Reshaping a minibinder's interface with an NADP-dependent oxidoreductase

The target was an NADP-dependent oxidoreductase domain-containing protein from Brevibacterium. Its site comprised a helix, the exposed edge of a neighbouring β-sheet and nearby loops. The 63-residue binder set its first helix against the target's helix and its third strand along the sheet edge. All structures and outcomes were computed, not measured by experiment.

Target sequence: MFGSWPNPSRGLTVETWETLVQLKEEGVITHVGVSNFRPEQLTELHDATGVWPVMNQIQLSPALARSEAVRFHAEHGIVTEAWGSLGMREGLLDQIVVHKIAAKHDVDPHQVVLKWIVDQGIIVIPKSKDPQRQASNATFNFELDDEDRALLATLDLGEEHAWDSREHEEW

Starting binder: MSIPDELREVIREWRARRLAPGSRLRIRLRPARVVVRSDGTVFLEPDPDSPEPRIVVEEEVAR

The two are predicted to dock like this:
């Protein structure tokens, strides 16, 4: 009995992944990762090839915590890399919670957000070319406590607010 | 030539060239994009805005 046929666009994605894995096996390329894949999409790639991506670059910040995705990545040896980490579109750096924690530790609001991310073993993709911001991002002379993490958890808007390639599959 | 064969050929040829560190190859093949870095790291990304399913190759040579 046949199940539902996959979206043709989804089929090309898996076929492309198979090609990349073969090129890696041949030594033409060294590492194969993905960007903006959800756990079910990652599973499809693995079912087809037996190979997990080495990393998945996803939209992630306290406003878009992506806890299920991060847990899935960790379970399968997939590195999480975060883009949109400062939550500019979500007004993250203007949130009272972030400023309260920043004042508590005498740091900048963006340091609170980035510390929260890196404490989870997540790599942050820098977006700023400003040397001052980049230097600030590299320095974490404080620790977040359980109260801080509980407060930051209140900022999570949920998965429906993250960029979702599934909303474009019909195209 | 099939898209898998064309993709393989494009990547193989580009990787055989001596390129400055930081050079990148972008290959758009709706609904995906493949980004190849000169160090051999490759990312598969969704690219739903790509205009058609055939391969479009864009090269960025590091300055």
């Amino acid at each position: 009995m046949f199940g539902s046929w996959p979206n043709p666009s989804r089929g090309l994605t898996v076929e492309t992944w198979e090609t990349l894995v073969q090129l890696k096996e041949e030594g033409v390329i060294t590492h194969v990762g993905v960007s903006n894949f959800r756990p079910e999409q990652l599973t499809e790639l693995h079912d087809a090839t037996g190979v997990w991506p080495v990393m998945n670059q996803i939209q992630l910040s306290p406003a878009l915590a992506r806890s299920e995705a991060v847990r899935f990545h960790a379970e399968h040896g997939i590195v999480t890399e975060a883009w949109g980490s400062l939550g500019m579109r979500e007004g993250l750096l203007d949130q009272i919670v972030v400023h309260k924690i920043a004042a508590k530790h005498d740091v900048d609001p963006h340091q609170v957000v980035l510390k929260w991310i890196v404490d989870q073993g997540i790599i942050v993709i820098p977006k700023s070319k400003d040397p001052q911001r980049q230097a600030s991002n590299a320095t974490f002379n404080f620790e977040l406590d359980d109260e801080d993490r509980a407060l930051l958890a209140t900022l999570d808007l949920g998965e429906e607010h993250a960029w979702d390639s599934r909303e474009h599959e019909e195209w | 030539m099939s898209i898998p064969d064309e993709l393989r050929e494009v990547i193989r040829e580009w990787r055989a060239r001596r390129l400055a560190p930081g050079s990148r190859l972008r290959i758009r093949l709706r609904p995906a994009r493949v980004v190849v870095r000169s160090d051999g790291t490759v990312f598969l990304e969704p690219d739903p805005d790509s205009p058609e399913p055939r391969i479009v190759v864009e090269e960025e040579v590091a300055r």

Every substitution was in the binder, and each mutant was compared with the parent sequence, the best design up to that point.

In Arg8→Gln/Ile11→Val, both original residues lay in the first helix against target Leu23, and Arg8 also touched Thr19 and hydrogen-bonded to Gln22. I'd call this pair a predicted loser for binding, by a large margin. No reliable complex emerged, perhaps because the shorter side chains left the target's helix poorly covered.

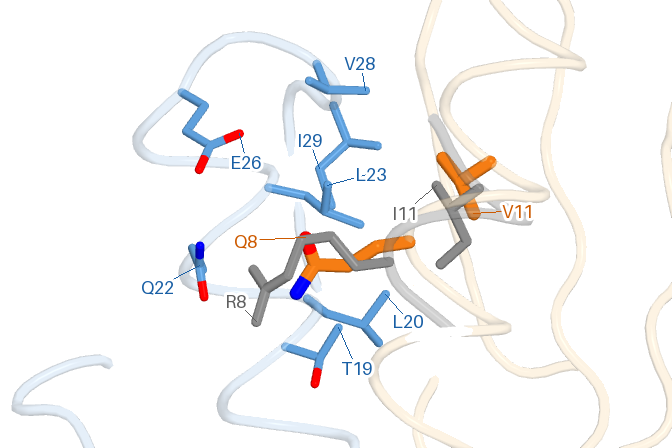
Arg8→Gln/Ile11→Val near target Thr19, Gln22 and Leu23, with old side chains gray, new ones orange and target residues blue. These views use one predicted model apiece and draw its polar contacts as dashes; only those that persist from model to model count as bonds in the text.

Leu29→Glu altered a first-strand residue that grazed target Leu12 and Thr16. Against the parent sequence, the predicted binding outcome was a large loss. The binder could not be placed with confidence. A carboxylate is costly to shield from water, and probably suited this rather nonpolar spot badly.

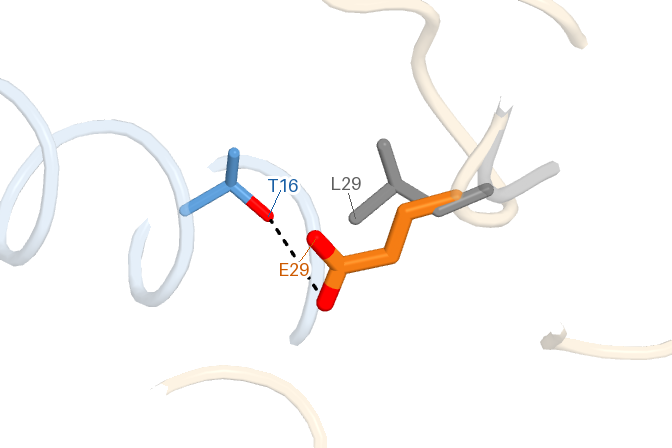
Leu29→Glu beside target Thr16.

Val34→Ile enlarged a second-strand residue resting on target Leu20. With this substitution, the binder was expected to bind about equally well. Isoleucine packed on Thr16 instead, apparently trading one contact for a comparable one.

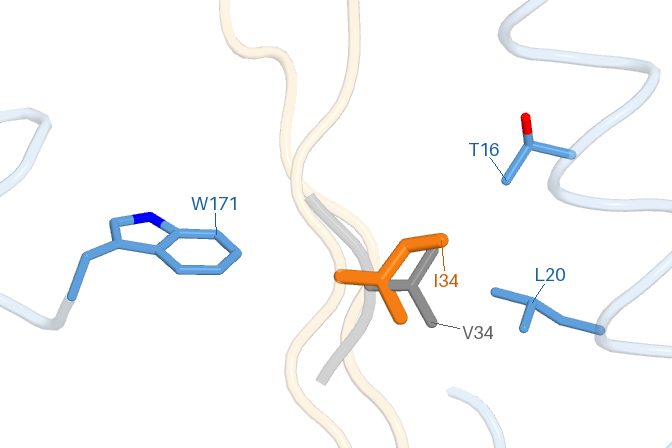
Val34→Ile with target Thr16, Leu20 and Trp171.

Ile3→Tyr replaced a helix residue that leaned on target Leu12. I'd call it a heavy loser for predicted binding. Tyrosine kept Leu12 and hydrogen-bonded to Thr16, while other binder residues reached Trp171. These added contacts did not explain the decline.

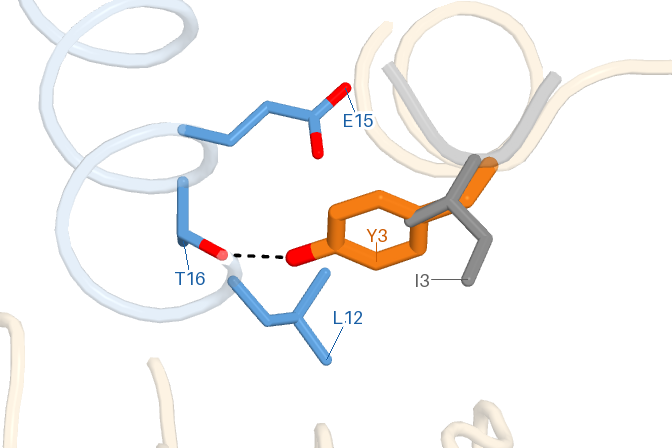
Ile3→Tyr with target Leu12, Glu15 and Thr16.

Arg8→Lys/Ile11→Leu made conservative changes to the pair covering target Thr19, Gln22 and Leu23. The computed binding outcome, relative to the parent sequence, was a loss. Both new residues kept those contacts, and others appeared, but the backbones of binder Asp39 and Gly40 lost their hydrogen bonds to target Thr30. The helix changes may have shifted the binder enough to loosen its strand pairing.

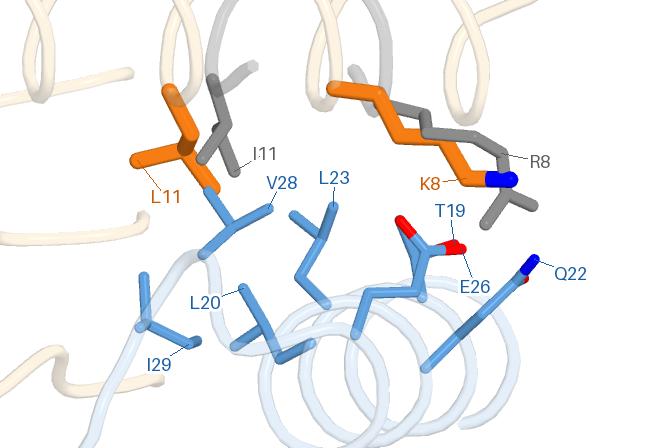
Arg8→Lys/Ile11→Leu with target Thr19, Gln22 and Leu23.

Arg8→His/Leu29→Val changed the arginine bonded to target Gln22 and the leucine skimming Leu12 and Thr16. The binder was then predicted to bind worse. Histidine still packed on Thr19 and Leu23 but bonded to Glu26 instead of Gln22, while valine only brushed Thr16. Either side chain's shorter reach could have been responsible.

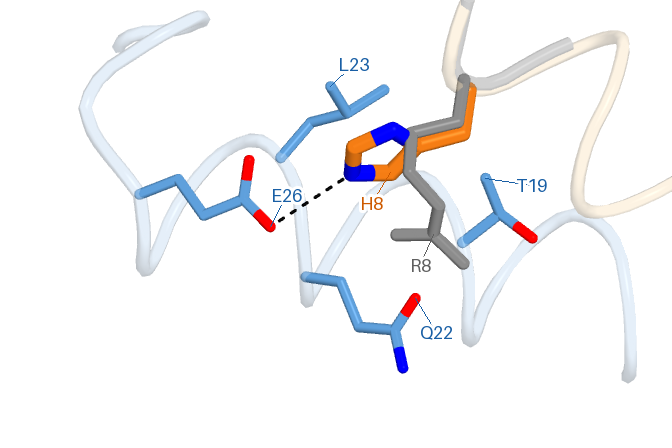
Arg8→His with target Thr19, Gln22, Leu23 and Glu26.

Phe43→Asp/Leu44→Met altered the middle of the third strand. Phe43 lay on target Gly33, Met55 and Gln57, while Leu44 packed on Thr16, Trp17 and Phe37 and paired its backbone with Gly33 and Ser35. I'd call the pair a major predicted loser. It gave no trustworthy binding mode. Exchanging an aromatic ring for a charge that favors strands poorly was a plausible cause, though methionine may have contributed.

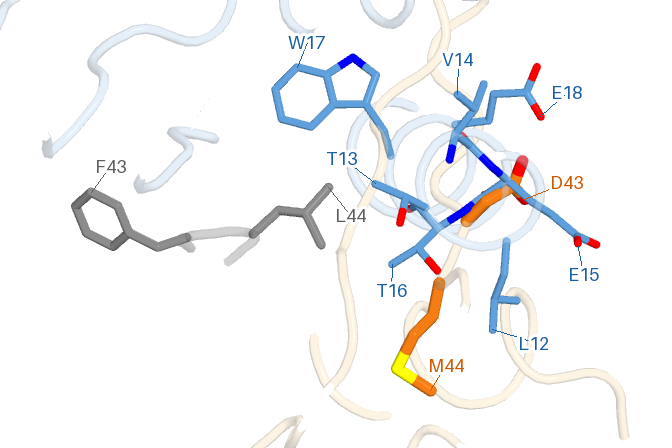
Phe43→Asp/Leu44→Met laid onto the parent's pose, near target Thr13, Thr16 and Trp17.

Pro4→Leu changed a residue near the start of the first helix that touched target Glu15. The predicted binding outcome over the parent sequence was a gain, and the substitution was carried forward. Leucine also packed on Glu15, while binder Ile3 lost target Leu12. The contacts offered no clear explanation, although a longer, flexible side chain may have fitted the target's helix more closely.

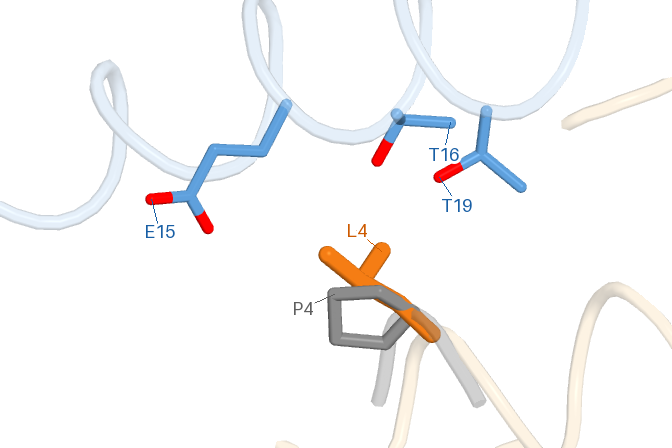
Pro4→Leu with target Glu15, Thr16 and Thr19.

Ala32→Leu enlarged a second-strand residue that scarcely reached target Thr13. With it, the binder was expected to bind better, and this mutant became the parent sequence. Leucine packed on Leu12, Thr13 and Thr16, probably filling space that alanine had left empty. Threonine's methyl group makes it a reasonable partner for such an aliphatic side chain.

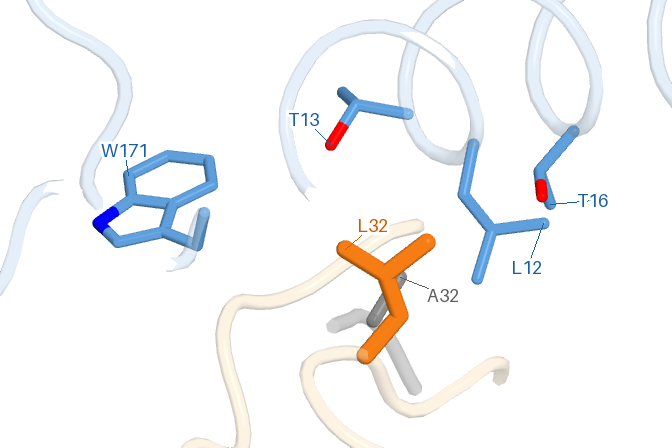
Ala32→Leu with target Leu12, Thr13 and Thr16.

Leu32→Phe/Leu44→Arg replaced that new leucine, on target Leu12, Thr13 and Thr16, and the one on Thr16, Trp17 and Phe37. I'd call this a severe loser for modelled binding. No dependable pose was found. Arginine probably brought charge into a hydrophobic patch, and phenylalanine may have been too bulky, but their effects could not be separated.

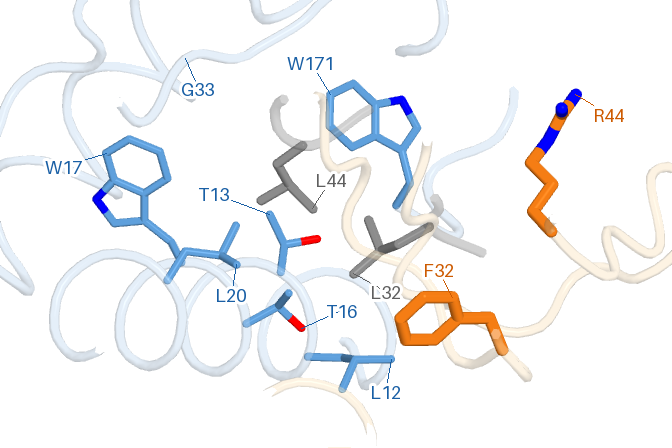
Leu32→Phe/Leu44→Arg laid onto the parent's pose, near target Leu12, Thr16 and Trp17.

Gly40→Ile added a side chain at the start of the third strand, where the backbone hydrogen-bonded to target Thr30. Compared with the parent sequence, the predicted binding outcome was a large loss. The complex could not be modelled confidently. Glycine allows backbone angles that β-branched isoleucine resists, and the turn into this strand may have needed them.

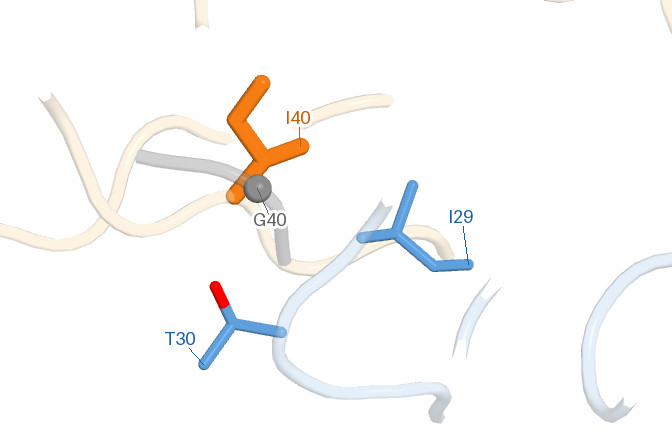
Gly40→Ile beside target Ile29 and Thr30.

Val35→Thr changed a second-strand residue with no consistent target contact. The binder was predicted to bind about as well as before. Threonine made no lasting contact either, and its similar shape probably preserved the strand.

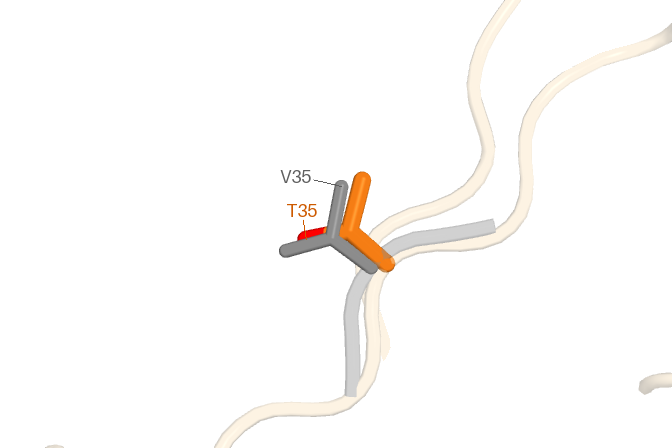
Val35→Thr, with no target residue close enough to be drawn.

Thr41→Glu altered a third-strand residue lightly touching target Thr30 and His31. I'd call it a loser for predicted binding, and a large one. Its backbone hydrogen-bonded to Thr30, but binder Phe43 lost contact with target Val34. A negative charge may have been poorly accommodated against the sheet edge.

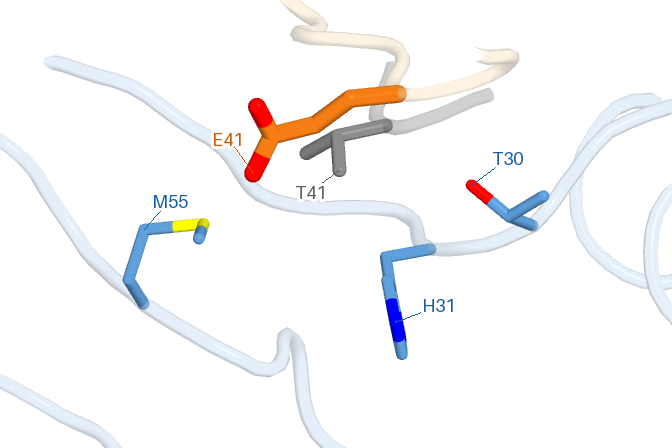
Thr41→Glu with target Thr30, His31 and Met55.

Val61→Arg changed a residue in the binder's tail that had no steady hold on the target. The computed binding outcome against the parent sequence was a wash. Arginine likewise stayed clear, so its charge presumably had little to act on.

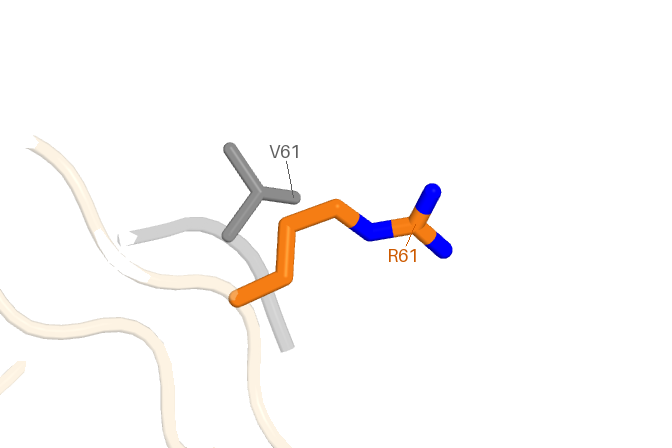
Val61→Arg, with no target residue near enough to be shown.

Ile11→Ala/Glu45→Lys replaced the helix residue on target Leu23 and a third-strand residue on Ser35. With both, the binder was expected to bind far worse. Lysine kept Ser35 and hydrogen-bonded to Gln57, but alanine barely reached Leu23 and Val28. Binder Arg12 also lost Leu23, and binder Val34 lost Leu20. Thinner hydrophobic packing may have outweighed the contacts gained, though lysine could have shared the blame.

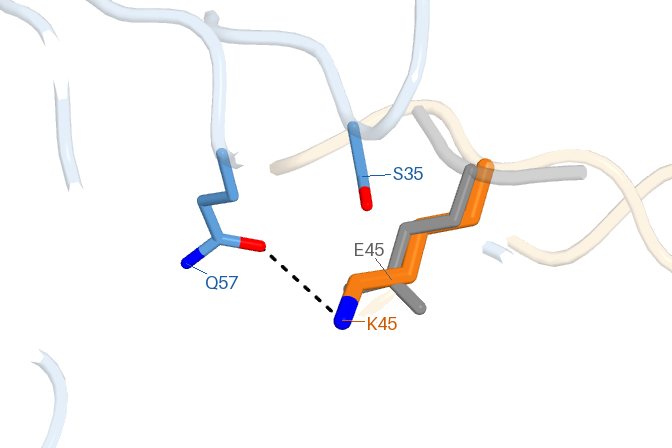
Glu45→Lys with target Ser35 and Gln57.

Thr41→Ile returned to the residue grazing target Thr30 and His31. I'd call it neutral for predicted binding. Isoleucine packed on His31 and made the same backbone bond to Thr30 as glutamate had. That bond therefore did not distinguish them, and the position seemed to prefer an uncharged, β-branched residue, a type well suited to strands.

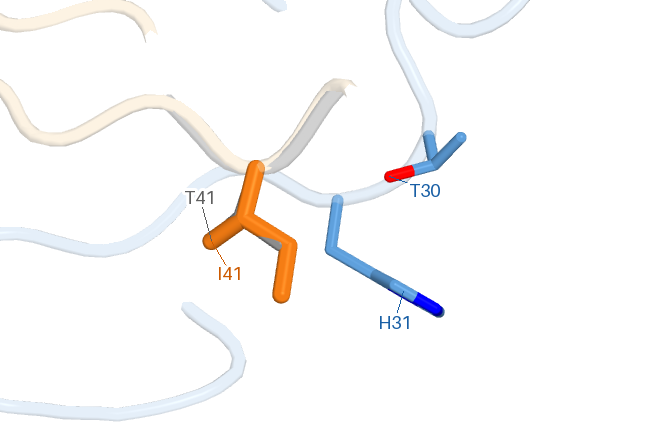
Thr41→Ile with target Thr30 and His31.

Pro46→Phe changed the end of the third strand, which rested on target Asn36 and Phe37. Set against the parent sequence, the predicted binding outcome was a loss. Phenylalanine kept Phe37 and reached Gln41 and Ser165, but gave up Asn36, and binder Arg12 lost target Leu23. Proline's compact, rigid ring may have positioned the strand better.

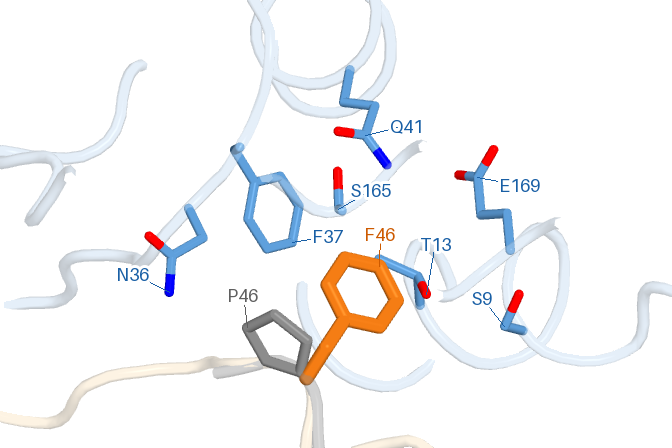
Pro46→Phe with target Asn36, Phe37, Gln41 and Ser165.

Leu29→Met/Glu45→Ala replaced a leucine just touching target Leu12 and the glutamate on Ser35. The binder was predicted to bind better, and both substitutions were kept. Methionine packed on Leu12 and Thr16, while alanine lightly touched Ser35, Phe37 and Glu170. Binder Arg33 bonded to the backbone of target His168, and binder Phe43 reached Trp171. Methionine's reach may have helped, as may removing a negative charge near the target's acidic tail, but neither was tested alone.

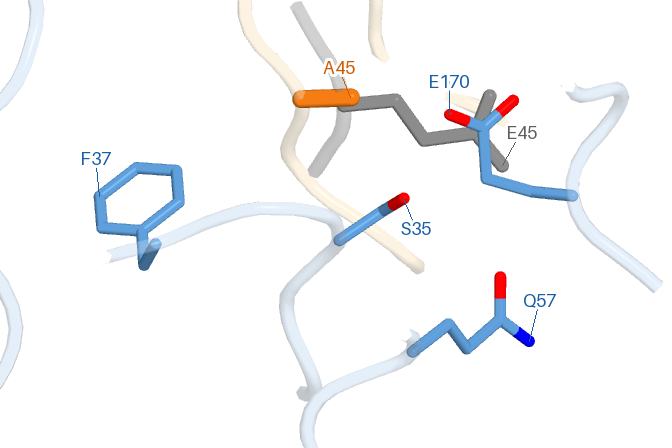
Glu45→Ala with target Ser35, Phe37, Gln57 and Glu170.

That mutant was the best design overall. It carried Pro4→Leu/Leu29→Met/Ala32→Leu/Glu45→Ala and was predicted to bind far better than the starting binder, with a confidently modelled interface.

Final binder: MSILDELREVIREWRARRLAPGSRLRIRMRPLRVVVRSDGTVFLAPDPDSPEPRIVVEEEVAR

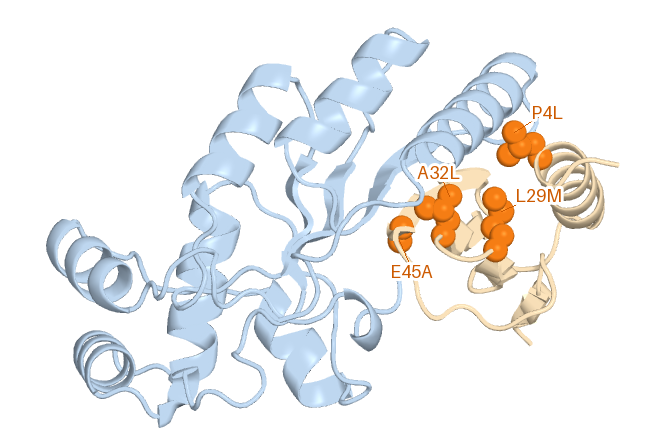
The whole final complex, with the target pale blue, the binder pale orange and side chains that differ from the start as orange spheres.

For this target, the predictions favored a binder strand paired with the sheet edge from target Thr30 to Ser35. Along it they favored glycine at binder position 40, an uncharged β-branched residue at 41 and proline at 46, with Val42, Phe43 and Leu44 supplying hydrophobic packing. On the target's helix they favored leucines at binder positions 4 and 32 and, as a joint change, methionine at 29 with alanine at 45. Binder Arg8 and Ile11 were best retained against target Thr19, Gln22 and Leu23. In the final model, binder Arg24, Arg33 and Arg37 also engaged the target's tail between His168 and Trp171, although they were never varied.

The predictions argued against glutamate at binder positions 29 and 41, and against bulky replacements at 3, 40 and 46. Mutants that included a charge at 43 or 44, or a smaller residue at 11, also fared badly. Overall, the models favored close-fitting nonpolar side chains around an undisturbed backbone pairing.